User: An aspartate in a loop of Ribonuclease VapC holds out its negative charge beside a patch of nonpolar side chains. How does this nanobody meet it?

Target sequence: MTSIILDASALLAMLRDEPGGDKVADVLIDSHMCVVNLAEVTGHFVHNDMPPREVDAMLHPLPVTFVAADAELARVAGHLRAATSEAGLSLGDRFCLALAMREGWPAWTADRQWASVAAKIGVDVVVIR

Starting nanobody: EVQLVESGGGLVQAGGSLRLFCAASGFIFIVRMFAWLRQAPGKRREWVADIGRLGKTNYADSVKDRFTISRDNAKNTVSLQMNSLKPEDTAIYFCARRVVRASPGRTYSESDYDYWGQGTQVTVSS

Reply: That aspartate is the target's D17. The binder's R53, in CDR2, forms salt bridges with it and with target D22, while CDR1 and CDR3 cover the surrounding surface. All structures and binding effects here are predicted by computation rather than measured in a laboratory.

User: Taking the best design so far as the parent each time, what do the binder mutations I28L and M33L do?

Reply: Together they are expected to hurt. In CDR1, residue 28 trades its contact with target I29 for P63, while residue 33 stays against target D17. Both remain nonpolar, so shape may be the cause, though neither mutation is isolated.

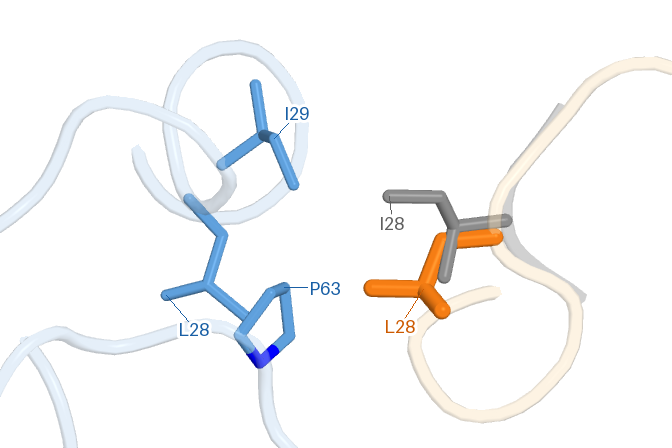
I28L beside target L28, I29 and P63, with the old side chain gray, the new one orange and the target's residues blue. Dashes in these pictures mark polar contacts in a single prediction; the text follows the consensus of the predictions, so the two can differ.

User: What about R32K with R53D?

Reply: This candidate is predicted to destabilize the complex severely. In the parent, R32 pairs with target D26, and R53 with target D17 and D22. The candidate cannot be placed reliably, but an aspartate at 53 would plausibly repel those acidic partners.

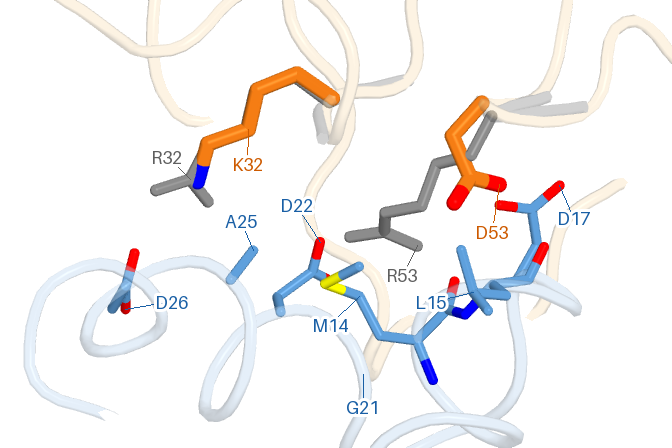
R53D and R32K laid onto the parent's pose, near target M14, D17, D22 and D26.

User: And M33A with R106E?

Reply: They are expected to hurt badly. The parent's M33 rests against target D17, while R106 in CDR3 has no lasting target contact. No dependable arrangement emerges afterward. Alanine may leave a gap, or the charge reversal may suit this acidic site poorly.

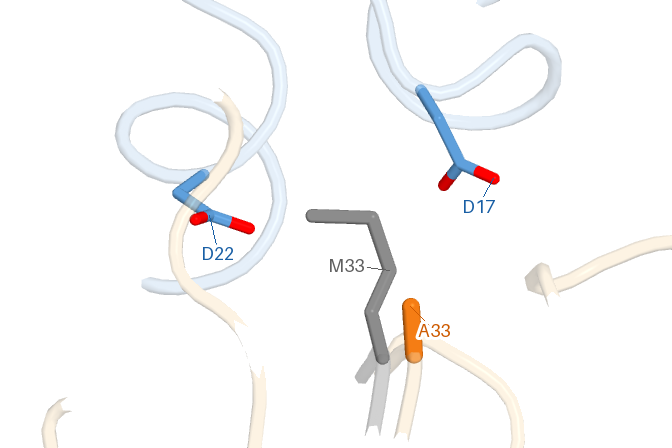
M33A with target D17 and D22.

User: How do L54M and V100H fare?

Reply: The pair is predicted to destabilize the complex. Methionine at 54 keeps leucine's nonpolar partners, target L15, F45 and M58. Histidine at 100, in CDR3, loses valine's contact with target P19 and its backbone hydrogen bond to D22, making it the likelier cause.

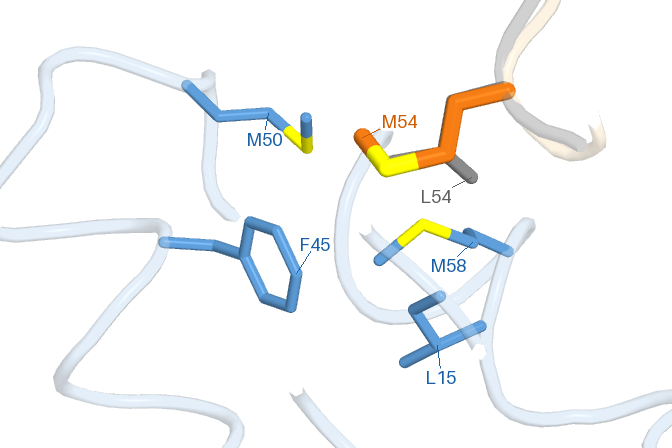
L54M among target L15, F45, M50 and M58.

User: What does V100S do?

Reply: It is expected to help. Serine gives up the contact with target P19 but keeps the backbone hydrogen bond to D22 and adds another through its hydroxyl. A small polar group seems to suit that carboxylate better than valine does. This candidate becomes the parent.

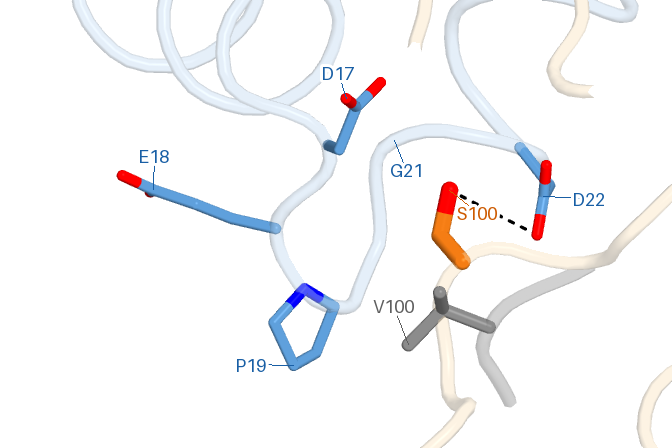
V100S near target D17, P19 and D22.

User: What about V31A with S109D?

Reply: These are predicted to stabilize the complex, and both carry forward. Alanine at 31, in CDR1, touches target M14 and A25 as valine does. Residue 109, in CDR3, has no persistent target contact either way. The contacts do not explain the gain.

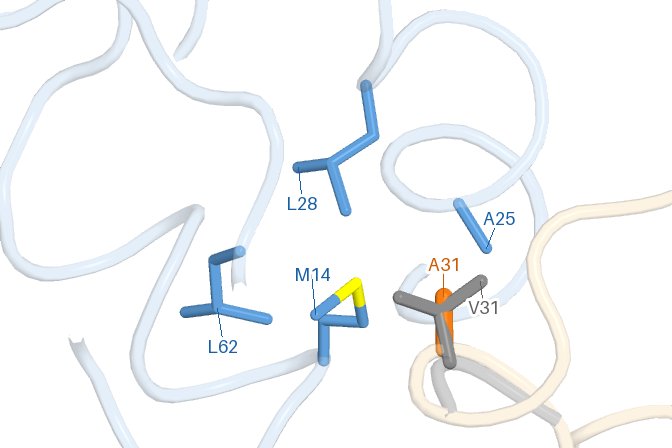
V31A beside target M14, A25, L28 and L62.

User: And I30F with R53M?

Reply: A large destabilization is predicted. The parent's I30 lies against target P61 and L62, where phenylalanine may be too bulky. Methionine lacks the charge for R53's salt bridges. Both explanations are inferences, since the candidate's placement is uncertain.

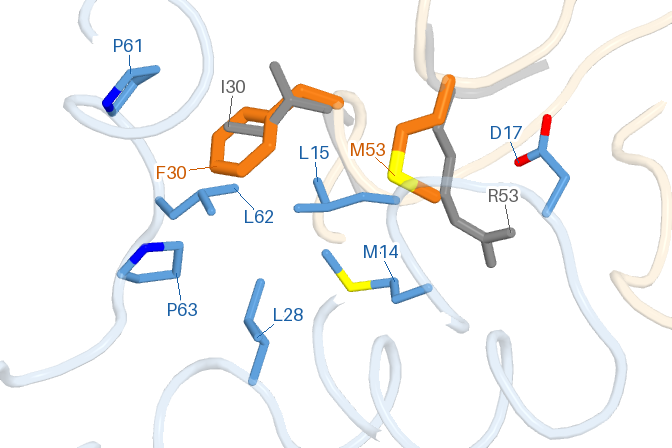
R53M and I30F with target M14, D17, P61 and L62.

User: What happens with G52R and R101M?

Reply: This candidate is expected to hurt considerably. The binder's G52 only grazes target D17, whereas arginine presses against it. Residue 101 shifts its faint contact from target P19 to D17, and the binder's S100 loses its backbone hydrogen bond to target D22. Added bulk at 52 may displace CDR3, although R101M could contribute.

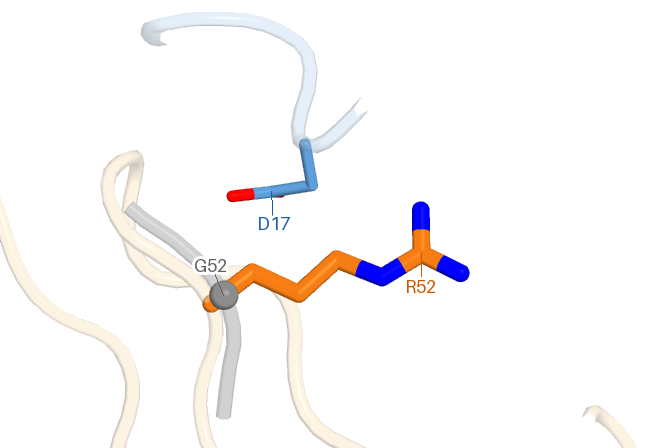
G52R next to target D17.

User: How about N58K with V99L?

Reply: The combination is expected to help, and both mutations join the parent. Leucine at 99, in CDR3, leans on target D22 as valine does, perhaps more snugly. Residue 58, in CDR2, makes no consistent target contact before or after, though lysine might complement the site's negative charge from a distance. Their contributions cannot be separated.

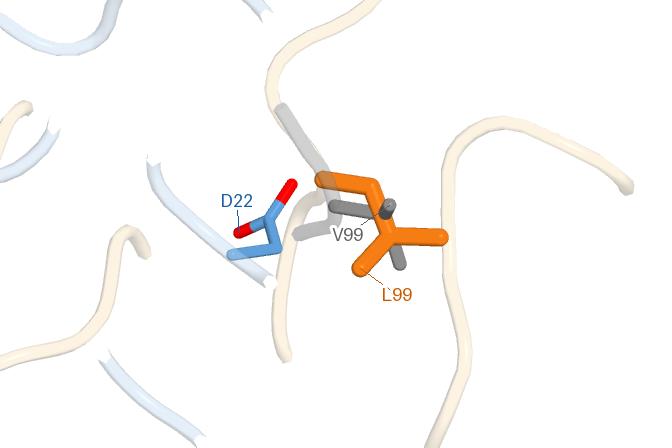
V99L next to target D22.

User: What do A31W and G52R do?

Reply: They are predicted to destabilize the complex greatly. The parent's A31 sits against target M14 and A25, and its G52 skims target D17. The new contacts are uncertain, but large side chains may crowd both places.

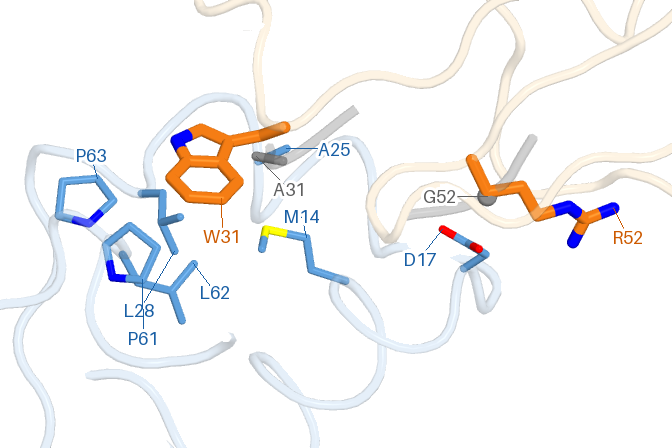
A31W and G52R with target M14, D17, A25 and L28.

User: And I28D?

Reply: That mutation is expected to hurt a great deal. In the current parent, I28 touches target P63, and aspartate does too. The partner is unchanged, so the cost probably comes from setting a charged group against a nonpolar proline ring.

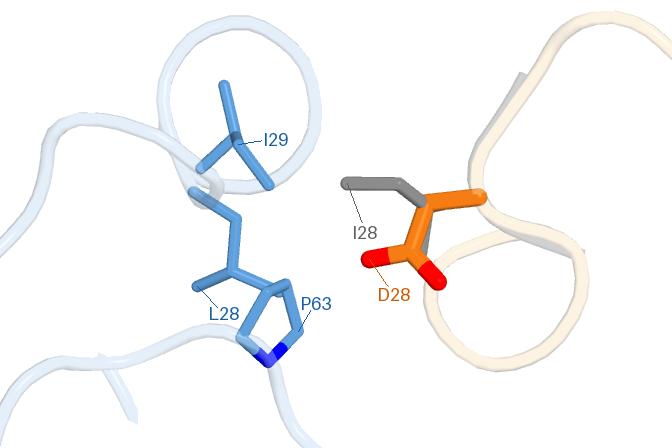
I28D beside target L28, I29 and P63.

User: What about R32H with S100N?

Reply: The prediction is a strongly destabilized complex. Histidine at 32 loses the salt bridge to target D26 and only brushes A25. In this parent, S100 touches target D17 and hydrogen-bonds to its backbone. Asparagine instead bonds to the backbone of target E18 and rests on G21 and D22, keeping the backbone bond to D22. The lost salt bridge is a plausible cause, but this rearrangement may also matter.

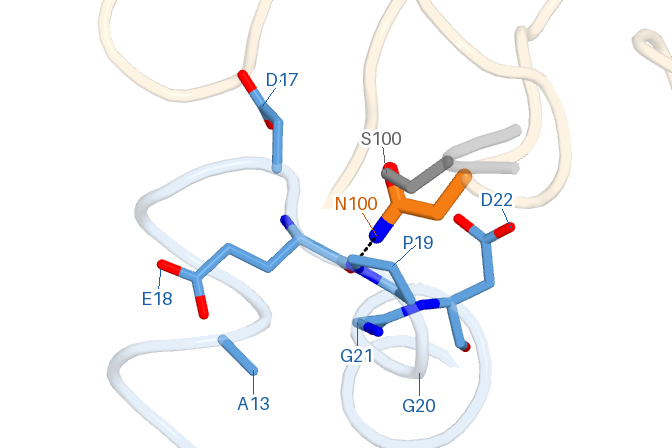
S100N near target D17, E18, G21 and D22.

User: How do R32K and R53K fare?

Reply: They are expected to hurt severely, leaving no trustworthy binding arrangement. Lysine keeps the positive charge facing target D26, D17 and D22, so charge alone appears insufficient at one or both positions. Arginine's broad tip can serve several partners, and the parent's R53 also hydrogen-bonds to the backbone of target M14.

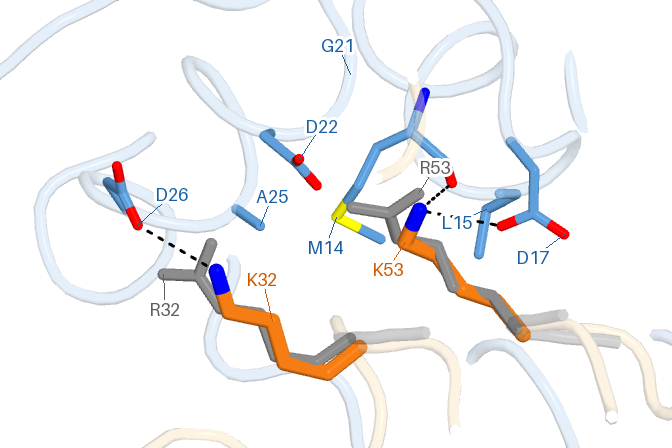
R53K and R32K with target M14, D17, D22 and D26.

User: And G52N with R53Y?

Reply: This pair is predicted to destabilize the complex sharply, and its contacts cannot be assigned with confidence. Tyrosine cannot reproduce R53's salt bridges to target D17 and D22, and asparagine may crowd the spot where glycine approaches D17.

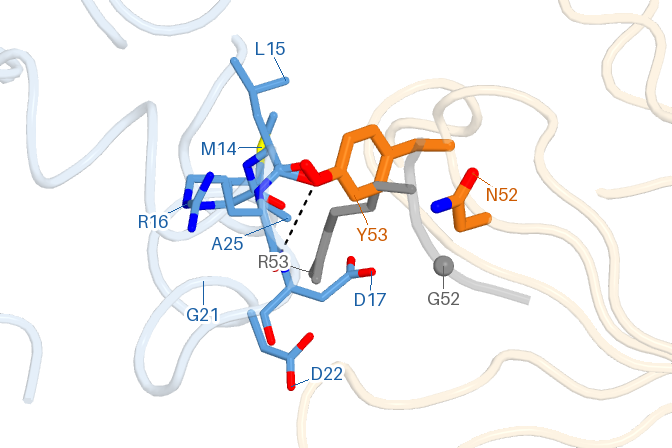
R53Y and G52N near target M14, L15, D17 and D22.

User: What about A31G with G52A?

Reply: These are expected to hurt substantially, with no reliable placement on the target. Glycine at 31 removes the methyl group facing target M14 and A25 and may loosen CDR1. Alanine at 52 adds a methyl near target D17 and restricts the backbone. Either could be responsible.

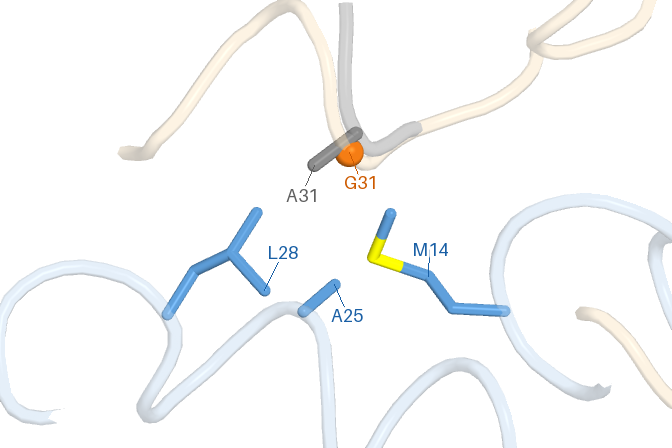
A31G beside target M14, A25 and L28.

User: Which candidate ranks best overall?

Reply: The one carrying V31A, N58K, V99L, V100S and S109D. It is predicted to form a far more stable complex than the starting nanobody, with a confidently modelled interface.

Its sequence: EVQLVESGGGLVQAGGSLRLFCAASGFIFIARMFAWLRQAPGKRREWVADIGRLGKTKYADSVKDRFTISRDNAKNTVSLQMNSLKPEDTAIYFCARRLSRASPGRTYDESDYDYWGQGTQVTVSS

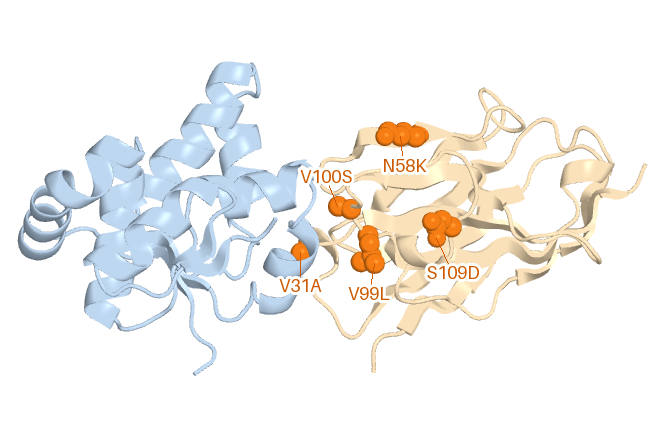
The whole final complex, with the target pale blue, the binder pale orange and side chains that differ from the start as orange spheres.

User: So what does this target want from a binder?

Reply: The predictions favor arginines for its aspartates, with binder R53 reaching target D17 and D22, and binder R32 reaching target D26. A small hydrogen-bonding serine is favored at binder position 100, beside target D17 and D22.

Around these, the favored design keeps nonpolar side chains: I28 on target P63, I30 on target P61 and L62, M33 alongside target D17, and L54 on target L15, F45 and M58. It also has leucine at 99, alanine at 31 and glycine at 52.

The predictions argue against aspartate at 28, bulk at 31, any of the tried side chains at 52, and replacing the two arginines, even with lysines. Only V100S and I28D are assessed alone, so the other preferences rest on paired mutations and are less certain.